Mutational analysis of a minibinder for a BFN domain-containing protein

The target was a BFN domain-containing protein from Sulfolobaceae.

Target sequence: MSQDNSEELIKVEKVEAFFYPIHGIPTMVLYLEDGREFKMFQIPPEIVIALNRLQEKRDYEELLRGDKRENIYDVLAFSSEIKDQLSKIINRVIINDVNEEYGVYIATVEFKFDGVIIEKQLIPSHAVFLAIVSNRPIYVKKNLVDEQEKQERKSGEDV

Starting binder sequence: MSDFEINEKEKPFIIEGLFIGDLLGTIDLIKQGKSKEEILEFIISVAEEENKKYGVKYTIKEE

The predicted pose of the binder on its target:
Amino acid sequence: MSQDNSEELIKVEKVEAFFYPIHGIPTMVLYLEDGREFKMFQIPPEIVIALNRLQEKRDYEELLRGDKRENIYDVLAFSSEIKDQLSKIINRVIINDVNEEYGVYIATVEFKFDGVIIEKQLIPSHAVFLAIVSNRPIYVKKNLVDEQEKQERKSGEDV
Amino acid sequence: MSDFEINEKEKPFIIEGLFIGDLLGTIDLIKQGKSKEEILEFIISVAEEENKKYGVKYTIKEE
């Protein structure tokens, strides 16, 4: 009996962001509870820097290259008042769709109050960063993970 | 001249900034003790304006 779980969600256990070694492509990797990875390329470099600072990575100072100016993601990451406020209203983030015309993923941010749920679509790296700052869970739809894994097999085979 | 001449590279940042502003505005109304209906009125108003200007979508549900 086949299981049709196109709506099944996989929880993200860990998020890392870095500049990909060979070409410096700013990249975000979501480590999933089923042991798989979900990758997003060409994310904002400012998110890579801010996330590495937030995670206290020892090489984040090198990423700054002497530029100590704060960006908007630093403000979100290091304002305890903003983080506290966001944690009270953000419910979860779900990477749940693809815009087939442009081949880009879409995330939904849920926030709620008084039994009302409001959903907004964002670029996934933006949404994931908001979830991390707000200490709220992140999910990816299983079919997106399955499809990315399938395409990586085709693209990366026999390098 | 169009009022909405937005560079495609800038649009995602504008949308994120609007969303954060909407969240912080909602939180402020909650802190002021506004009713659910008053807060929904605010959200519907900003969602309509943002949809007109940027094509941004909000969805509102009951639990």

All structures and binding effects described here were inferred by computation, not measured.

Trial 1 introduced P12Y/F13L/E16H/I27M into the first helix of the starting binder, the initial parent, and gave a poorer predicted binder. His16 preserved the glutamate's hydrogen bonds to target Tyr73 and His126, and Tyr12 still lay against target Ile123. However, Leu13 lost target Pro44, and Met27 shifted from target Gln85 and Ile89 to Leu76 and Ile82. No single mutation could be blamed.

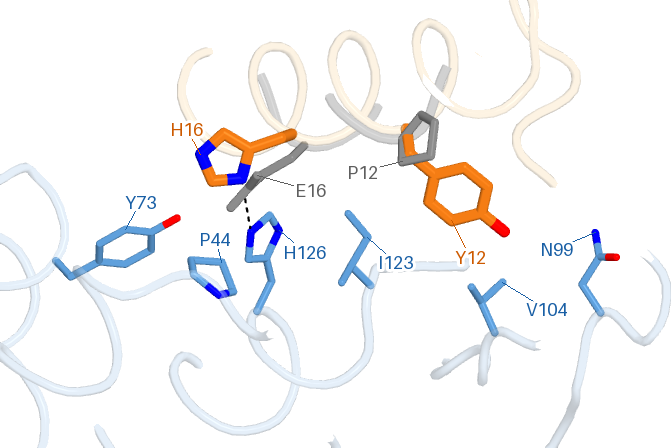
E16H and P12Y are shown near target Tyr73, Ile123 and His126, with the old binder overlaid on the new pose, old side chains gray, new ones orange and target residues blue. Throughout, dashed lines are the polar contacts of just the one model drawn; only those that persist from model to model count as bonds in the text.

In trial 2, E63W was disfavored by the calculation. The binder's terminal glutamate had formed a salt bridge with target Lys112. Tryptophan kept the backbone hydrogen bond to target Gly115 and spread over Lys112 and Val116, but this packing apparently did not repay the lost charge pair.

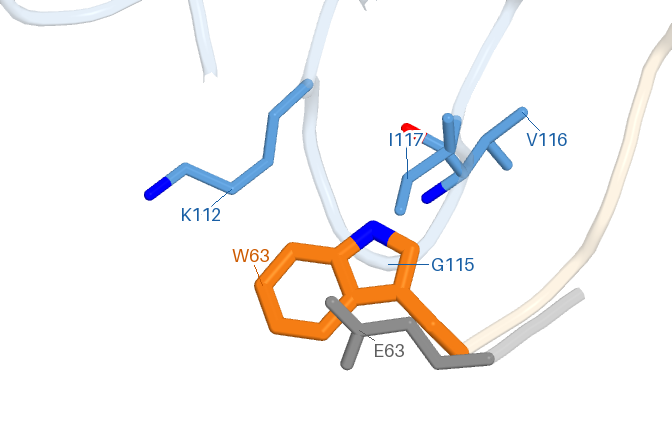
E63W is shown beside target Lys112, Gly115, Val116 and Ile117.

Trial 3, E16S/G17A/V56S/T59I, was predicted to bind better and became the parent. Ser16 kept a hydrogen bond to target His126 but released Tyr73, which binder Ile20 now touched. Binder Leu23 and Leu24 gained target Leu130 and Ile82, respectively. Ala17 made no lasting contact, Ser56 only grazed target Lys120, and Ile59 retained backbone pairing with target Glu119. A smaller residue 16 and a helix-favoring alanine may have seated the helix better, although neither was tested alone.

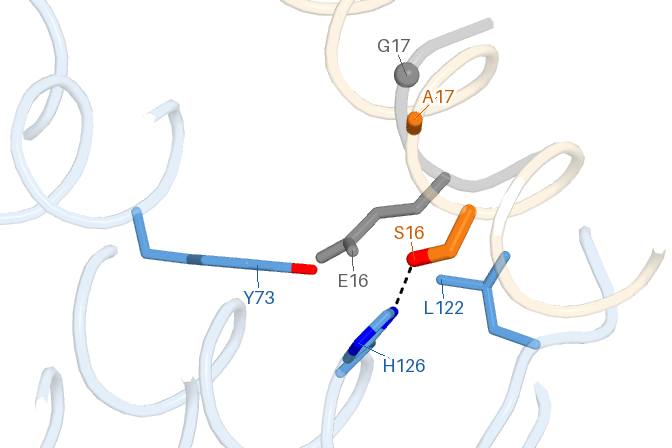
E16S and G17A are shown with target Tyr73, Leu122 and His126.

In trial 4, A47S/K57V was expected to enhance affinity and was carried forward. Ser47, in the second helix, brushed target Ile118, while Val57, in the strand, gave up the lysine's contacts with target Gln121. Elsewhere, binder Leu23 gained target Ile89 and Ile90, and binder Thr26 gained target Phe111, suggesting an indirect benefit.

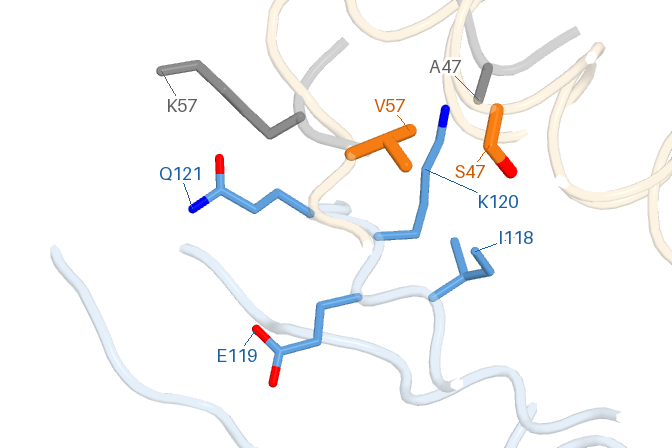
K57V and A47S are shown along target Ile118 to Gln121.

L23N, in trial 5, was predicted to destabilize the complex severely. Leu23 had projected from the first helix into a hydrophobic pocket of target Leu86, Ile89, Ile90, Phe111 and Leu130. The variant could not be placed reliably, probably because that pocket offered a polar amide no hydrogen-bonding partners.

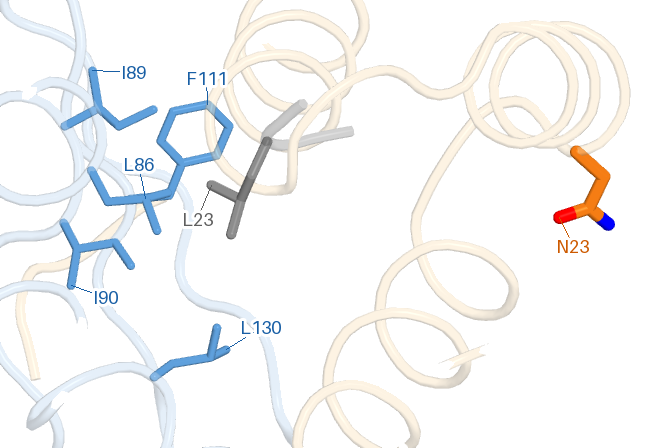
L23N is overlaid on the parent's pose among target Leu86, Ile89, Ile90, Phe111 and Leu130.

Trial 6 made S56D and yielded a much poorer predicted binder. Ser56, in the loop before the strand, had hydrogen-bonded to target Lys120 in this parent, whereas aspartate made no persistent contact. An opposite charge nearby thus did not guarantee a salt bridge.

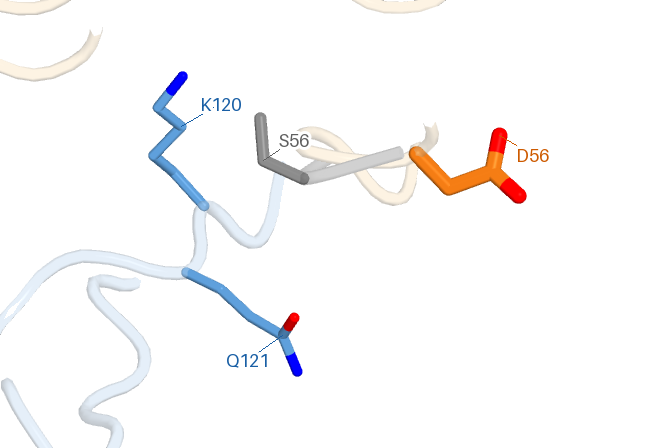
S56D is shown near target Lys120 and Gln121.

In trial 7, A17Q/Y58F was predicted to bind worse. Gln17 added a hydrogen bond to target Tyr73, and Phe58 settled against target Lys120, but binder Ser16 traded its hydrogen bond with target His126 for one with the Ile123 backbone. These mixed changes did not clearly explain the result.

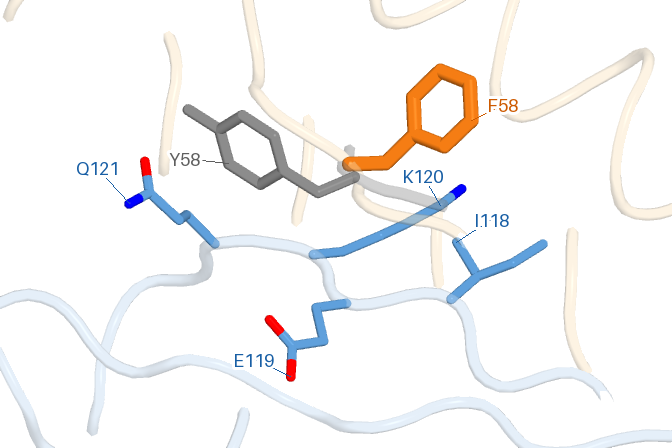
Y58F is shown beside target Ile118 to Gln121.

Trial 8, F19L, was expected to reduce affinity. From the first helix, Phe19 had reached target Val109, Phe111, Lys120, Leu122 and Leu130. Leucine lost Val109 and Leu130, and binder Leu23 slipped away from target Ile89 and Ile90. The shorter side chain seemingly gave up packing without supplying anything in exchange.

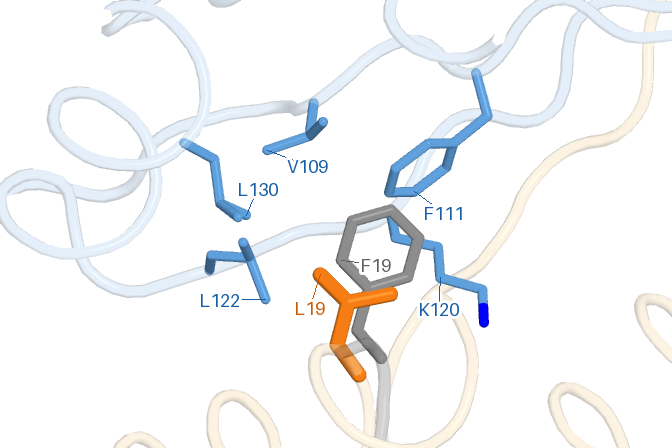
F19L is shown with target Val109, Phe111, Lys120, Leu122 and Leu130.

In trial 9, L23Y was strongly disfavored by the calculation, and no dependable binding geometry emerged. Tyrosine was probably too bulky, and its hydroxyl too polar, for the pocket that leucine had filled.

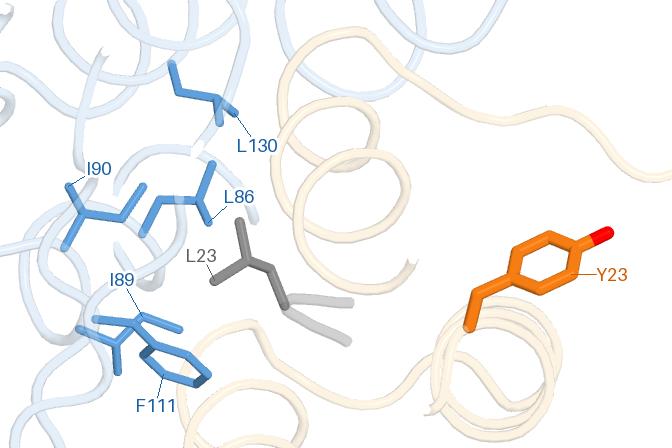
L23Y is overlaid on the parent's pose among target Leu86, Ile89, Ile90, Phe111 and Leu130.

Trial 10 tested A17P/F19L, which was predicted to bind far worse. Leu19 again fell short of target Val109, and binder Phe13 lost target Pro44. Residue 17 had no stable contact before or after. Because F19L alone had cost less, the extra penalty plausibly came from proline distorting the first helix.

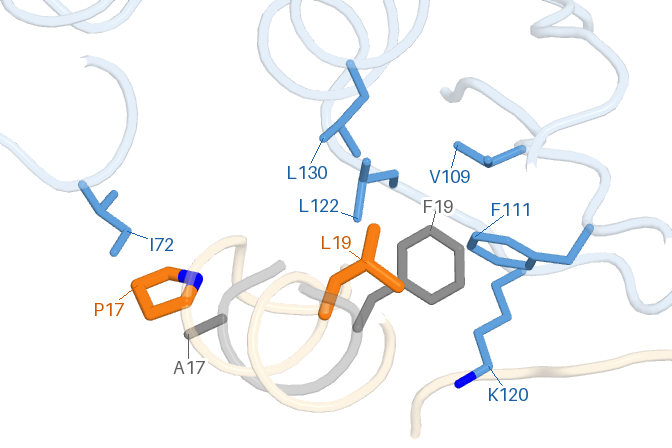
F19L and A17P are shown with target Ile72, Val109, Phe111, Lys120, Leu122 and Leu130.

L23S/K31L, in trial 11, was expected to reduce affinity sharply, and its placement on the target was uncertain. Serine removed the hydrophobic bulk at position 23, while Leu31 could not reproduce the lysine's salt bridge to target Glu81. The earlier substitutions of Leu23 made serine the likelier cause, but both may have contributed.

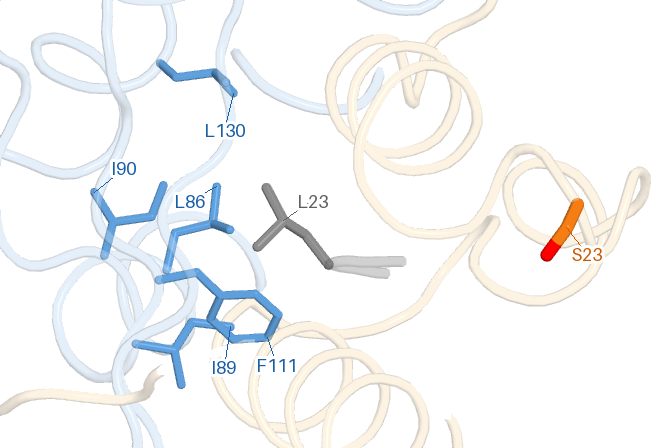
L23S is overlaid on the parent's pose among target Leu86, Ile89, Ile90, Phe111 and Leu130.

In trial 12, S47P gave a far poorer predicted binder. Ser47 had only skimmed target Ile118, so little direct contact was at stake. Proline, lacking a backbone amide hydrogen, more likely disrupted the second helix; binder Leu23 also lost target Ile89 and Ile90.

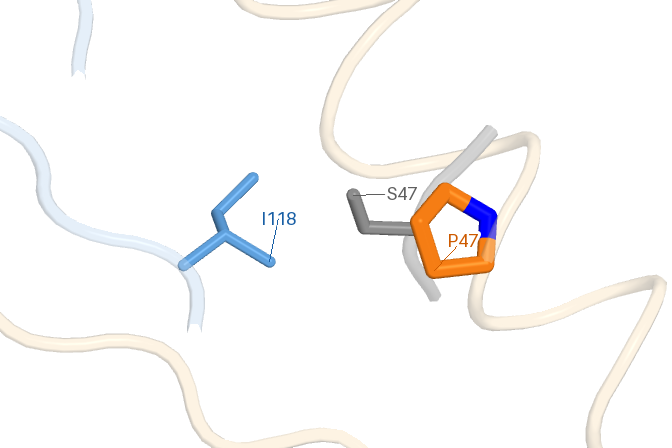
S47P is shown near target Ile118.

Trial 13, I60Y, was predicted to destabilize the complex. Where isoleucine had made only glancing contact from the strand, tyrosine paired its backbone with target Ile117 and hydrogen-bonded to target Glu119. Binder Leu23 meanwhile lost target Ile89, so the local gains may have come at the pocket's expense.

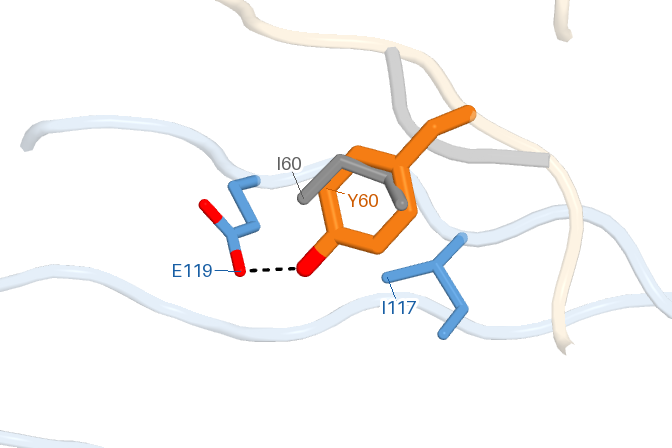
I60Y is shown with target Ile117 and Glu119.

In trial 14, K36Y was predicted to bind much worse. Like lysine, tyrosine rested against target Phe113 and Asp114, but its neighbors in the second helix, Leu40 and Ile43, both lost Phe113. The rigid ring may have shifted the helix off that aromatic surface.

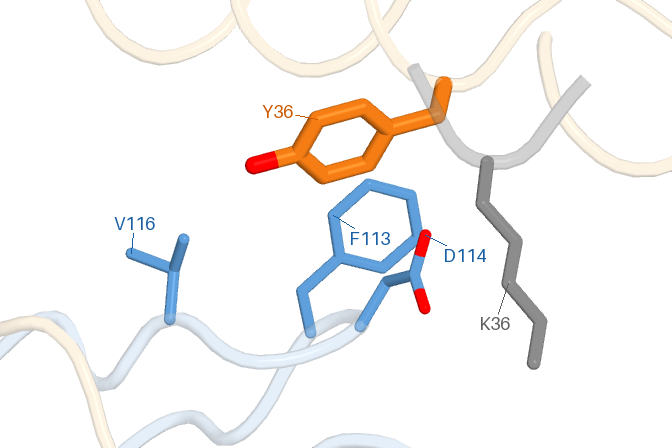
K36Y is shown beside target Phe113, Asp114 and Val116.

Trial 15, F19R, was favored by the calculation and became the parent. Arg19 gave up target Val109, Phe111 and Leu130, but still lay along Lys120 and Leu122 and added a hydrogen bond to the Gln121 backbone. Binder Glu8 and Lys9 also met target Tyr102. Unlike leucine, arginine apparently compensated for the missing ring, its long aliphatic stem preserving some packing while its polar tip reached the backbone.

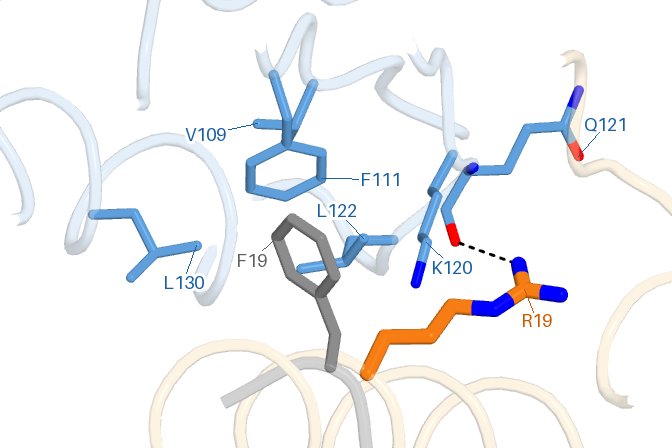
F19R is shown with target Val109, Phe111, Lys120, Gln121, Leu122 and Leu130.

In trial 16, I39V/L40I was expected to reduce affinity greatly. Both residues still touched target Phe113, and Ile40 kept target Val116. Farther away, binder Phe13 lost target His126, and binder Ser56 lost target Gln121. Altered side-chain shape may have repositioned the second helix, but the local contacts did not explain so large a penalty.

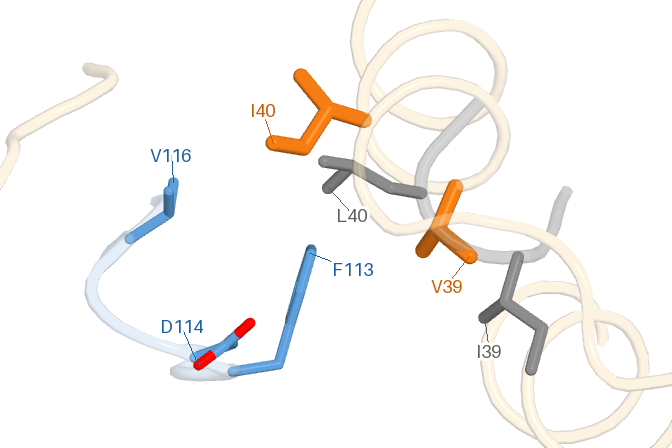
L40I and I39V are shown near target Phe113, Asp114 and Val116.

Trial 17, the reversion V57K, left predicted binding essentially unchanged, and the parent was kept. Lys57 lost the valine's contact with target Lys120, but binder Tyr58 took it up, and backbone pairing with target Glu119 passed from binder Tyr58 to Ile59. The strand appeared to tolerate either arrangement.

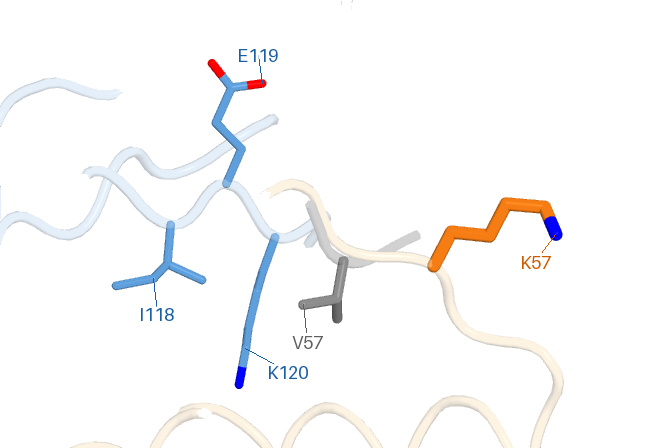
V57K is shown beside target Ile118, Glu119 and Lys120.

In trial 18, G21A/V57K was neither favored nor disfavored by the calculation and was not adopted. The strand rearranged as it had with V57K alone. Gly21, in the first helix, had scarcely reached target Ile72, and losing that contact with alanine seemed immaterial.

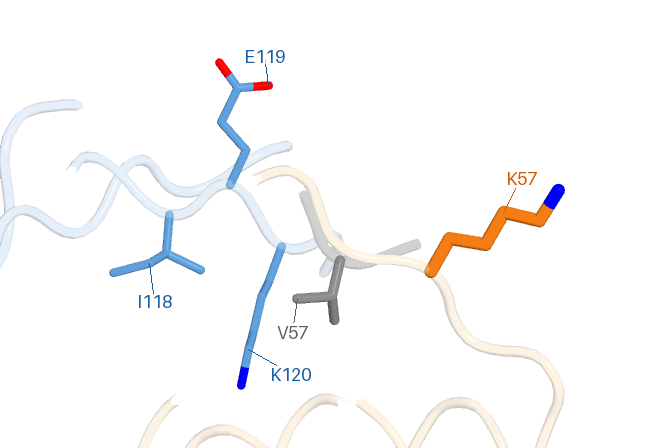
V57K is shown in the double mutant with target Ile118, Glu119 and Lys120.

The best design was therefore that of trial 15, carrying E16S/G17A/F19R/A47S/V56S/K57V/T59I. It was a far better predicted binder than the starting design, and its interface was modelled with confidence.

Final binder sequence: MSDFEINEKEKPFIISALRIGDLLGTIDLIKQGKSKEEILEFIISVSEEENKKYGSVYIIKEE

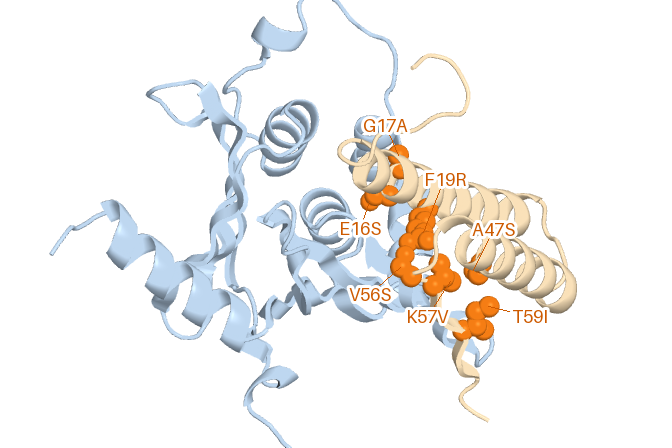
The final complex is shown with the target pale blue, the binder pale orange and the mutated side chains as orange spheres.

Against this target, the predictions favored a closely fitted hydrophobic center bordered by polar contacts. In the binder's first helix, position 23 called for leucine against target Leu86, Ile89, Phe111 and Leu130, flanked by aliphatic Ile20, Leu24 and Ile27. At position 19, arginine reaching the target Gln121 backbone was preferred to phenylalanine, and phenylalanine to leucine. In the second helix, Ile39, Leu40 and Ile43 covered target Phe113, with lysine preferred to tyrosine at binder position 36.

The binder's strand paired its backbone with target Ile117 and Glu119 and accepted valine or lysine at position 57. The favored design also had small polar residues, each introduced alongside other mutations: Ser16 at target His126, Ser47 at target Lys120 and Ser56 at target Gln121. Salt bridges joined binder Lys31, Glu50 and Glu62 to target Glu81, Lys120 and Lys112, respectively. The predictions argued against polar or oversized residues at binder position 23, proline within the helices, aspartate at 56, reshaping 39 and 40 together, and large aromatics at 36, 60 or 63, even where these added contacts.